A binder for the transcriptional regulator MraZ from Acidaminococcus faces a chemically mixed surface. Aliphatic and aromatic side chains lie among acidic and basic ones, spread over helices, strands and loops, and covering them means displacing water from polar and nonpolar groups alike. Here, variants of a 76-residue helical minibinder are compared in turn with the current lead, the best design up to that point. All structures and effects on binding described below are predicted by computation, and none has been measured.

Target sequence: MGIAAMLMGEYEHSVDAKGRLFVPAKLRSELGKTFVITKGVDGCIDVYPMDAWDRLQQSFAQQTLPKKKARDVSRFLFGNSMEVEPDKQGRILLPQTLRKFAQIEGLATIIGTGTKAEIWDTKRYEAYSSEVESDVAAIVEDLEI

Starting binder sequence: SERERQEATIEALIAYDLFYNYFYPFYADSDDPKDRALLERLKKKTKAALRAALKDPDLPEDVRARLKKNLEWLNQ

The two are predicted to dock like this:
């Protein structure tokens, strides 16, 4: 299992009627054949290469947590995740639960943030990114889990 | 070495992601002093990792900008 690739760039594609989203070839080459999607705290879908996912799990396991809090975080982090593999056309199926969580209605923006990518509803991303510079802490505190 | 610097960058990005997405939102509003101490320890570890990664003079500019933005957020 290799070191996590640096996922960079911003890409825009539509989600089709079945909930499929094209993943650009550049990102697919860095993500690998199989990768993980899950809920992101900012109201997006987080996308992890397998080795970045493994490193995240290992880093979490190294923390000393009270038992209940460890279960709450684990339930959010791992209970909302699934492994995906792009089809022959380079598309992944976004389950309805994740599309509903992220409020993706048609046009999606995929952004690489280093060790993961994020899939946003494009209009929500435009609103979010314009506010992030001046209100990051407040946006994080307003998120409901 | 180049591999060691790349590992430091990956570690810093993952540490920030874990803190930002999976600890801070769950504990930031807690009245429990142990939760606040946990967040402070993780914050210090994450800042240290980010600073170590930023010592690499050969970082691509977009990676350097990301690491700096992450560190700035933690300093607020």
């Amino acid at each position: 299992m290799g070191i996590a690739a640096m996922l960079m760039g911003e890409y825009e594609h539509s989600v089709d009627a079945k909930g499929r989203l094209f993943v650009p070839a550049k990102l697919r080459s860095e993500l690998g054949k199989t990768f993980v999607i899950t809920k992101g705290v900012d109201g997006c879908i987080d996308v992890y290469p397998m080795d970045a996912w493994d490193r995240l799990q290992q880093s979490f396991a190294q923390q000393t947590l009270p038992k209940k809090k460890a279960r709450d975080v684990s339930r959010f982090l791992f209970g909302n995740s699934m492994e995906v593999e792009p089809d022959k056309q380079g598309r992944i199926l976004l389950p309805q639960t994740l599309r509903k969580f992220a409020q993706i209605e048609g046009l999606a923006t995929i952004i690489g943030t280093g060790t993961k990518a994020e899939i946003w509803d494009t209009k929500r991303y435009e609103a979010y990114s314009s506010e992030v510079e001046s209100d990051v802490a407040a946006i994080v505190e307003d998120l409901e889990i | 070495s180049e591999r060691e610097r790349q590992e430091a960058t990956i570690e810093a990005l993952i540490a920030y992601d874990l803190f930002y997405n999976y600890f801070y939102p769950f504990y930031a509003d807690s009245d429990d002093p142990k939760d606040r101490a946990l967040l402070e320890r993780l914050k210090k570890k994450t800042k240290a990792a980010l600073r170590a990664a930023l010592k690499d003079p050969d970082l691509p500019e977009d990676v350097r900008a990301r690491l700096k933005k992450n560190l700035e957020w933690l300093n607020q």

## Candidate 1: D35K

Asp35, in the binder's second helix, forms a salt bridge with target Lys69, and D35K reverses its charge. The result is a large predicted loss. No reliable binding pose emerges, so repulsion between the two lysines is only a plausible explanation. The starting design remains the current lead.

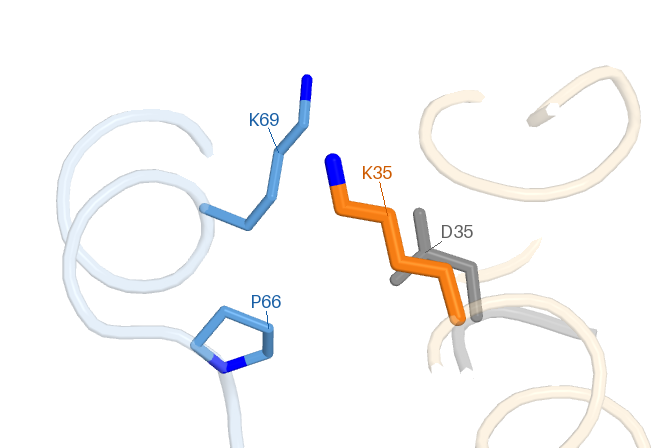
D35K near target Pro66 and Lys69, with the old side chain in gray, the new one in orange and target residues in blue. Here and below, any dashes link polar atoms that lie close in one sampled model; the description keeps to bonds found in a majority of the models.

## Candidate 2: Y20R

Y20R replaces a first-helix tyrosine that rests against target Asp42 and hydrogen-bonds to it. This candidate comes out ahead in the prediction and becomes the current lead. Arg20 forms a salt bridge with the same aspartate, suggesting that this acidic loop residue prefers a charged partner to a neutral hydroxyl.

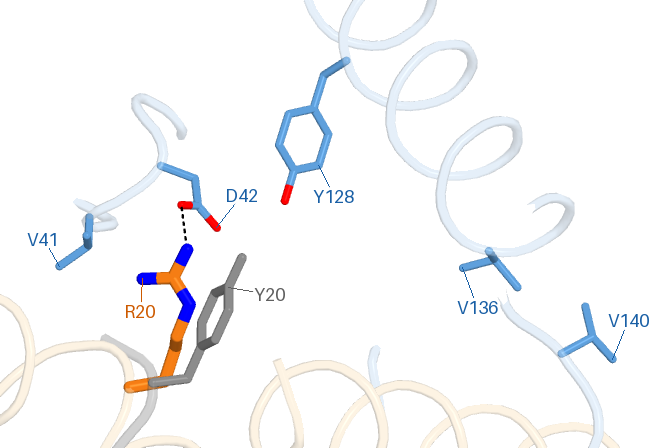
Y20R with target Val41, Asp42 and Tyr128.

## Candidate 3: L13N

Leu13, in the first helix, packs against target loop residues Met6, Gly114 and Thr115. With L13N, the modelled interaction gets much weaker, and the binder cannot be placed with confidence. Asparagine is close to leucine in size, so the likely cost is putting a polar amide where a hydrocarbon surface fits.

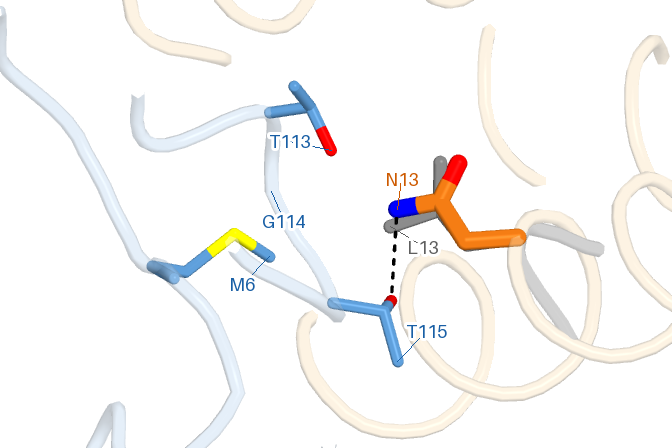
L13N beside target Met6, Gly114 and Thr115.

## Candidate 4: Q6E

Q6E puts a negative charge early in the first helix, where Gln6 touches target Ile3. The prediction is essentially unchanged, and the current lead stands. Glu6 keeps the contact, which probably relies on the carbon chain that both residues share.

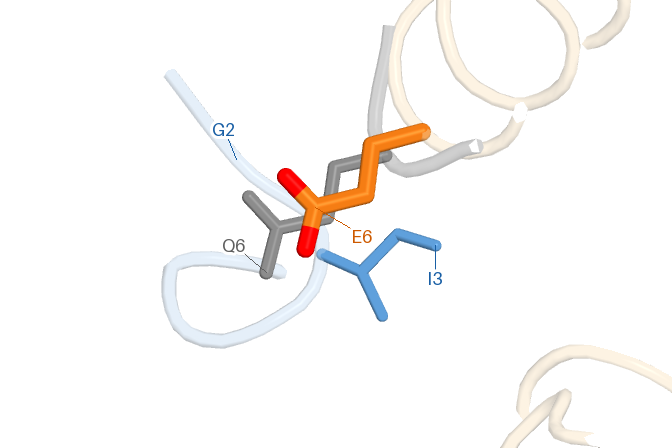
Q6E next to target Gly2 and Ile3.

## Candidate 5: Y22E and P60D

Y22E replaces a first-helix ring lying against target Leu56, Phe76 and Leu77, while P60D replaces a loop proline touching target Ile3. The predicted effect is strongly negative, and the model finds no dependable pose. Burying a carboxylate in a hydrophobic patch is a likely cause, but losing the proline could also alter the binder's loop, and the effects cannot be separated.

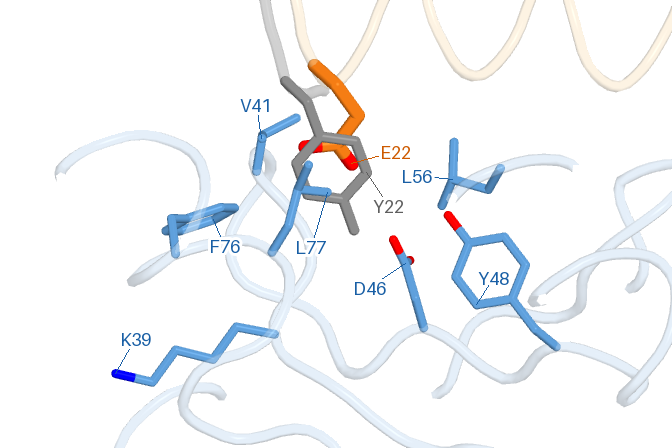
Y22E among target residues including Leu56, Phe76 and Leu77.

## Candidate 6: R20K

R20K keeps the positive charge that pairs with target Asp42 but carries it on a different group. The candidate is inferior by the score, so arginine stays. Lys20 still forms the salt bridge and also touches target Val41, but binder Thr9 and Pro60 lose contact with target Ile3, and binder Leu13 with target Met6. Charge alone seems insufficient, and arginine's broad guanidinium group may allow the binder to sit better.

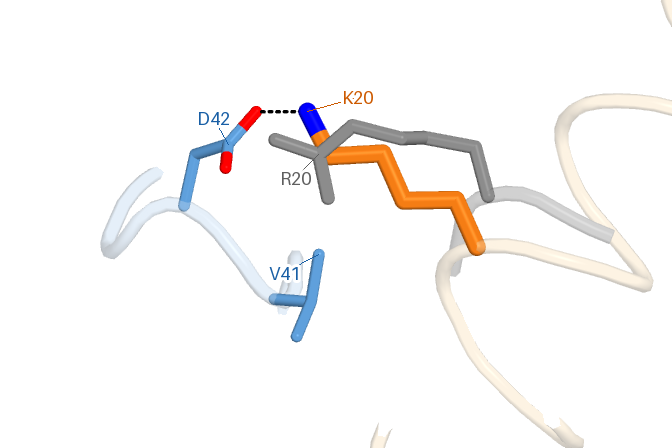
R20K with target Val41 and Asp42.

## Candidate 7: E7Y and D17V

In the first helix, Glu7 forms a salt bridge with target Arg55, as Asp17 does with target Lys116. E7Y and D17V make both positions neutral. The pair comes out far behind in the prediction, with no trustworthy placement on the target. Loss of charge pairing is a reasonable explanation, although the share due to each change is unknown.

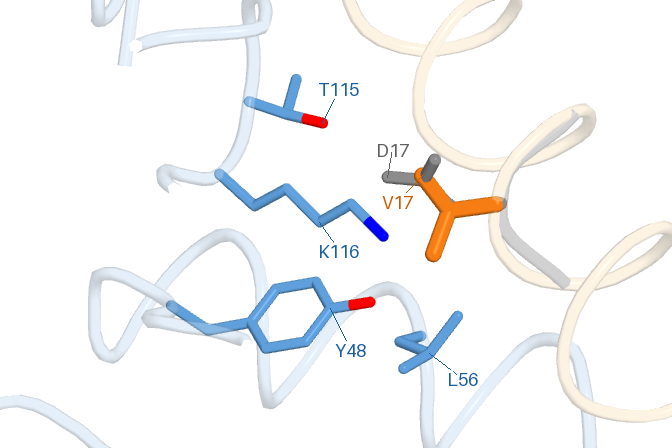
D17V, laid onto the earlier design's pose, with target Tyr48, Leu56, Thr115 and Lys116.

## Candidate 8: E72A

Glu72, in the third helix, only grazes target Ile139. Shortening it through E72A gives a predicted gain, and the change is carried forward. Ala72 settles against target Asp135 and Ile139. Removing a carboxylate near this acidic stretch of the target may relieve repulsion, and alanine also suits a helix.

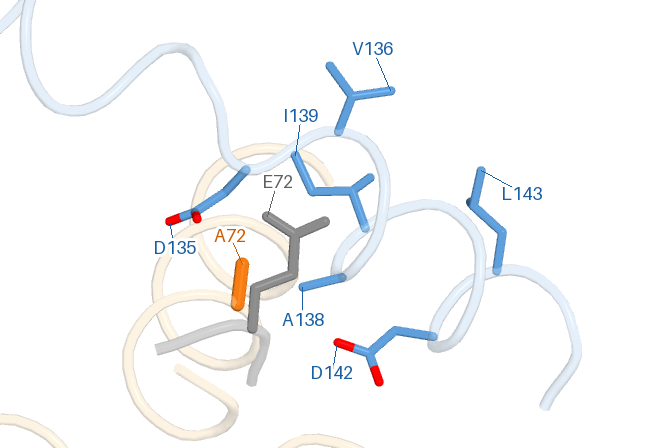
E72A facing target Asp135, Ile139 and Asp142.

## Candidate 9: N21L

N21L makes a first-helix position nonpolar where Asn21 touches target Val41 and hydrogen-bonds to target Asp46. The modelled interaction gets weaker. Leu21 contacts target Gly40, Val41 and Tyr48, but the hydrogen bond is gone and binder Arg20 no longer touches Val41. A compact polar residue appears to fit this partly polar spot better than a bulkier hydrocarbon.

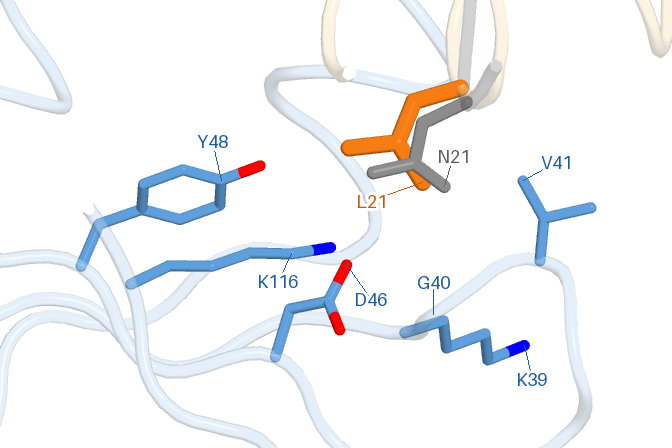
N21L with target Gly40, Val41, Asp46 and Tyr48.

## Candidate 10: D62A

D62A trims a third-helix aspartate that leans on target Met8. The predicted effect is about neutral, and the change is not kept. Ala62 has no persistent target contact. Elsewhere, binder Leu38 gains contact with target Leu65, while binder Asn75 loses a hydrogen bond to target Asp142. Either these shifts offset one another or Asp62 contributes little.

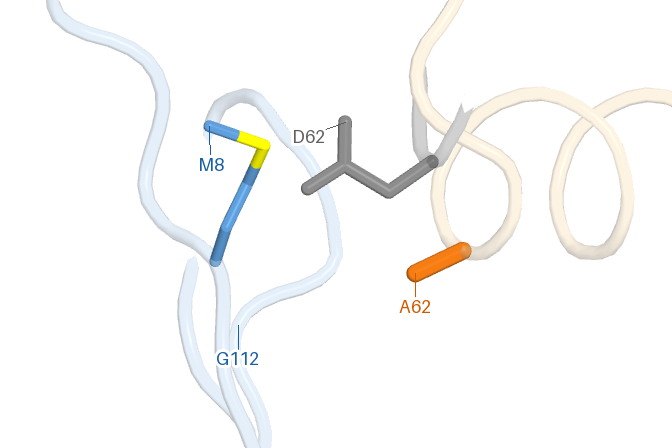
D62A near target Met8 and Gly112.

## Candidate 11: L38F and R66Q

L38F enlarges a second-helix residue that scarcely reaches target Leu65, and R66Q neutralizes a third-helix residue resting on target Thr113. Together they are far superior by the score, and both enter the current lead.

Phe38 lies against target Leu65 and Pro66, while Gln66 keeps the Thr113 contact. Binder Tyr27 now touches target Pro66 and hydrogen-bonds to its backbone, and binder Phe23 reaches target Val73. The gain comes even though binder Asp35 loses its salt bridge to target Lys69 and binder Arg20 its contact with target Val41. Fuller packing around the target's Leu65 loop may be responsible, but neither change is tested alone.

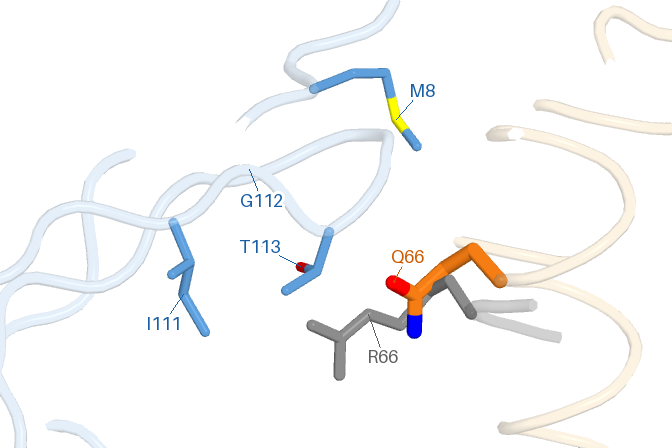
R66Q with target Met8, Gly112 and Thr113.

## Candidate 12: I10A

Ile10, in the first helix, sits against target Met6 and Arg55, and I10A cuts it back to a methyl group. A predicted loss follows. Ala10 only brushes target Ala4, Met6, Arg55 and Thr115, and binder Ile14 loses contact with target Ala52. Alanine is probably too short to fill the space.

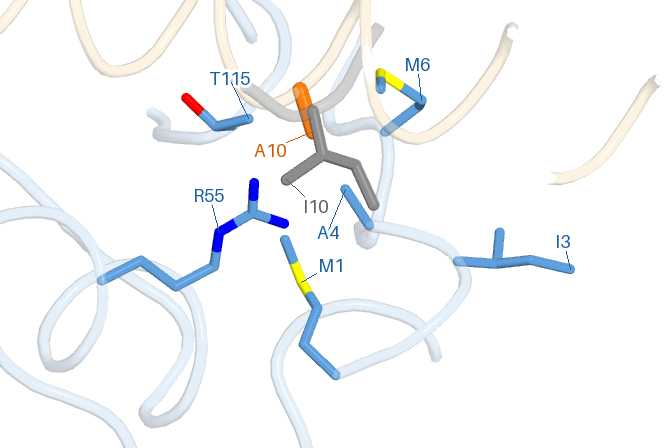
I10A among target Ala4, Met6, Arg55 and Thr115.

## Candidate 13: F26M

F26M substitutes a flexible chain for a first-helix ring that covers target Asp72, Val73 and Phe76. This candidate comes out far behind in the prediction. Met26 touches target Lys69 and Val73, leaving Asp72 and Phe76. Among other shifts, binder Tyr27 loses its hydrogen bond to the target's Pro66 backbone, while binder Asp35 regains its salt bridge. Since methionine is also hydrophobic, the ring's shape and its contact with Phe76 are probably what matter.

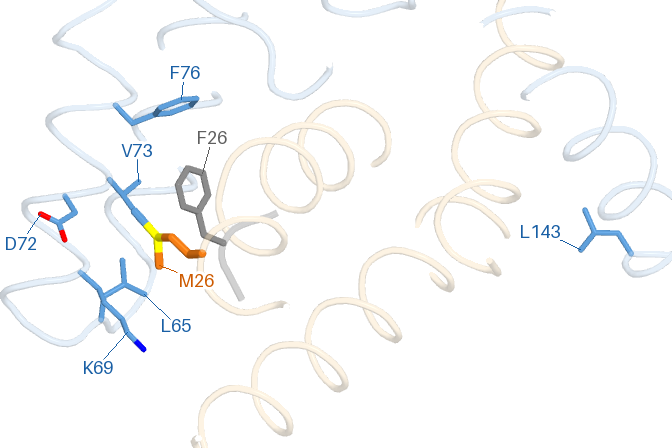
F26M beside target Lys69, Asp72, Val73 and Phe76.

## Candidate 14: E7W

E7W places a large aromatic group where Glu7 pairs with target Arg55. The predicted effect is strongly negative. Trp7 lies against the arginine but cannot form a salt bridge, and binder Ile10 and Ile14 lose contact with target Arg55 and Ala52, respectively. Binder Asp17 trades its hydrogen bond from target Thr115 to Tyr48 and comes close to the target's like-charged Asp46. Both the missing charge and the added bulk may disturb how the first helix sits.

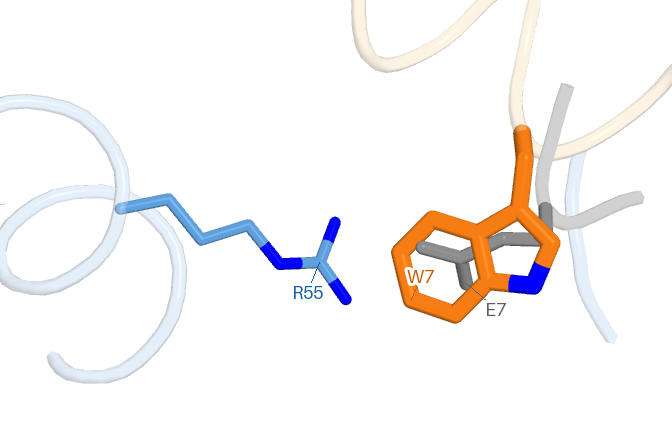
E7W alongside target Arg55.

## Candidate 15: L13H

L13H puts an imidazole ring where Leu13 meets target Met6, Gly114 and Thr115. The modelled interaction gets much weaker. His13 touches the same residues, and binder Ile10 even gains contact with target Ala4, so the contacts do not explain the result. As with asparagine, there may be a cost to shielding polar atoms from water without giving them partners.

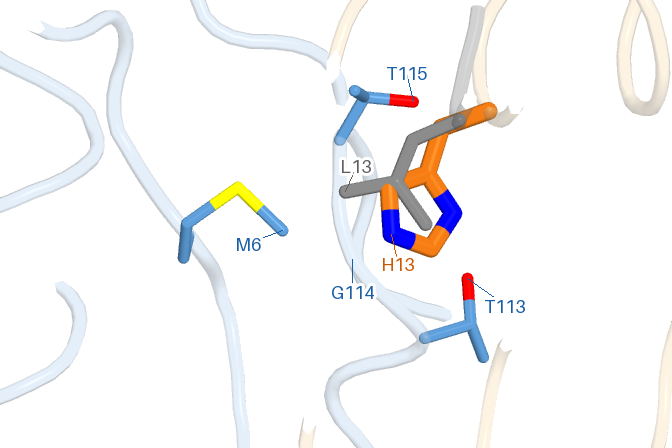
L13H with target Met6, Gly114 and Thr115.

## Candidate 16: N21R

In the current lead, Asn21 rests on target Val41. N21R, which makes the side chain long and positive, comes out behind in the prediction. Arg21 keeps that contact but forms no salt bridge with nearby target Asp42 or Asp46, although binder Asp35 again pairs with target Lys69. Taken with the leucine result, this suggests that the position favors a small residue.

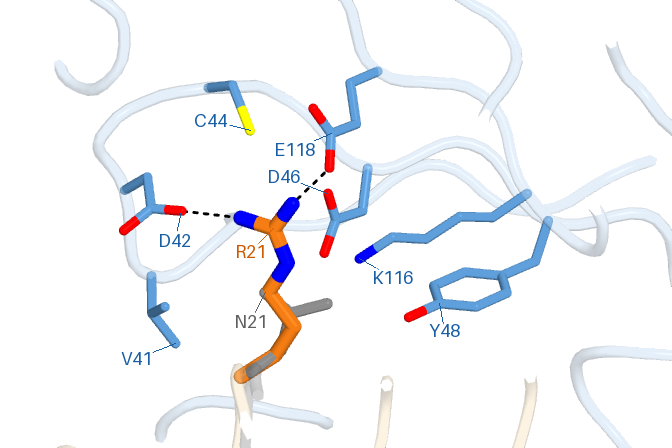
N21R near target Val41, Asp42, Asp46 and Lys116.

## Candidate 17: Q66Y

Q66Y introduces a ring into the third helix, where Gln66 touches target Thr113. The candidate is inferior by the score. Tyr66 keeps the contact and some packing is added elsewhere, but binder Asp17 loses its hydrogen bond to target Thr115. The ring may shift the binder against this target loop, though the contacts give no firm explanation.

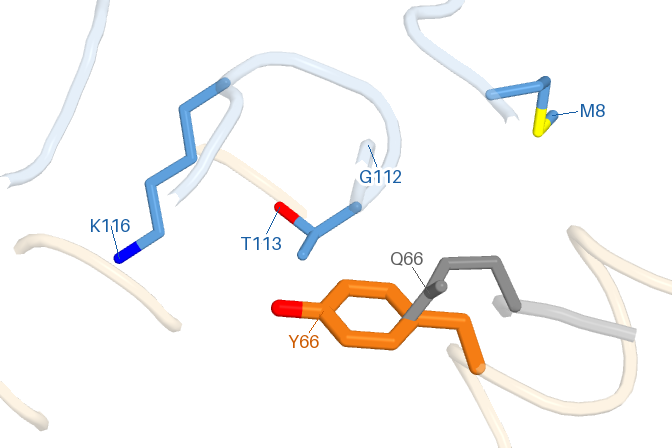
Q66Y with target Met8, Gly112, Thr113 and Lys116.

## Candidate 18: L13Y and F26E

L13Y enlarges the leucine on target Met6, Gly114 and Thr115, while F26E replaces the ring on target Asp72, Val73 and Phe76 with an acid. The predicted loss is large. Tyr13 retains leucine's neighbors. Glu26 touches target Val73 and makes a backbone hydrogen bond with target Lys69, but it leaves Phe76 and sits near the negative Asp72. Binder Asp17 and Tyr27 also lose their hydrogen bonds to target Thr115 and Pro66. Repulsion and lost aromatic packing are plausible causes, but both positions are sensitive on their own, so neither change can be singled out.

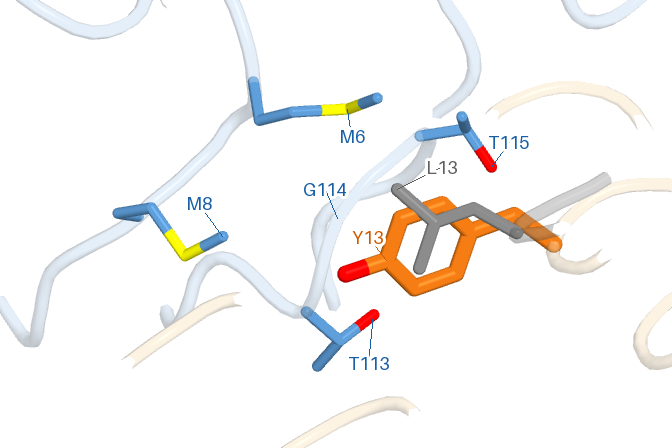
L13Y among target Met6, Met8, Gly114 and Thr115.

## The resulting design and its interface

Candidate 11 ranks best overall and comes out far ahead of the starting design in the prediction. It carries Y20R, L38F, R66Q and E72A, and its interface is modelled with confidence.

Final binder sequence: SERERQEATIEALIAYDLFRNYFYPFYADSDDPKDRAFLERLKKKTKAALRAALKDPDLPEDVRAQLKKNLAWLNQ

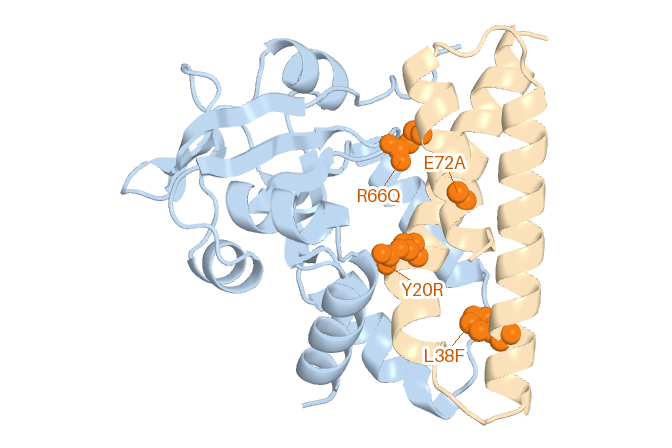
The whole final complex, with the target in pale blue, the binder in pale orange and side chains that differ from the start as orange spheres.

The predictions favor a binder whose first helix carries most of the interface on a nonpolar face. Binder positions 10 and 13 do best with substantial aliphatic side chains against target Met6 and its surroundings, and position 26 with an aromatic ring against target Phe76. Binder Ile14, Leu18, Tyr22 and Phe23 complete this face in the model, though none is tested alone. Around it, the favored polar residues are Glu7 opposite target Arg55, Arg20 opposite target Asp42, a compact Asn21 and, on less direct evidence, Asp17 opposite target Lys116.

On the binder's other helices, Phe38 and Gln66 are favored as a pair. Alanine is preferred to glutamate at position 72, although it is not among the final design's interface contacts. Positions 6 and 62 tolerate the changes tried.

The predictions argue against polar residues at binder position 13, a shortened side chain at 10, larger ones at 21, tyrosine at 66, and giving up the ring at 26 or the acid at 7. They also disfavor lysine at 35, opposite target Lys69, even though the salt bridge there appears dispensable. Across this site, they favor side chains that match the local shape and polarity over those that merely stay in contact.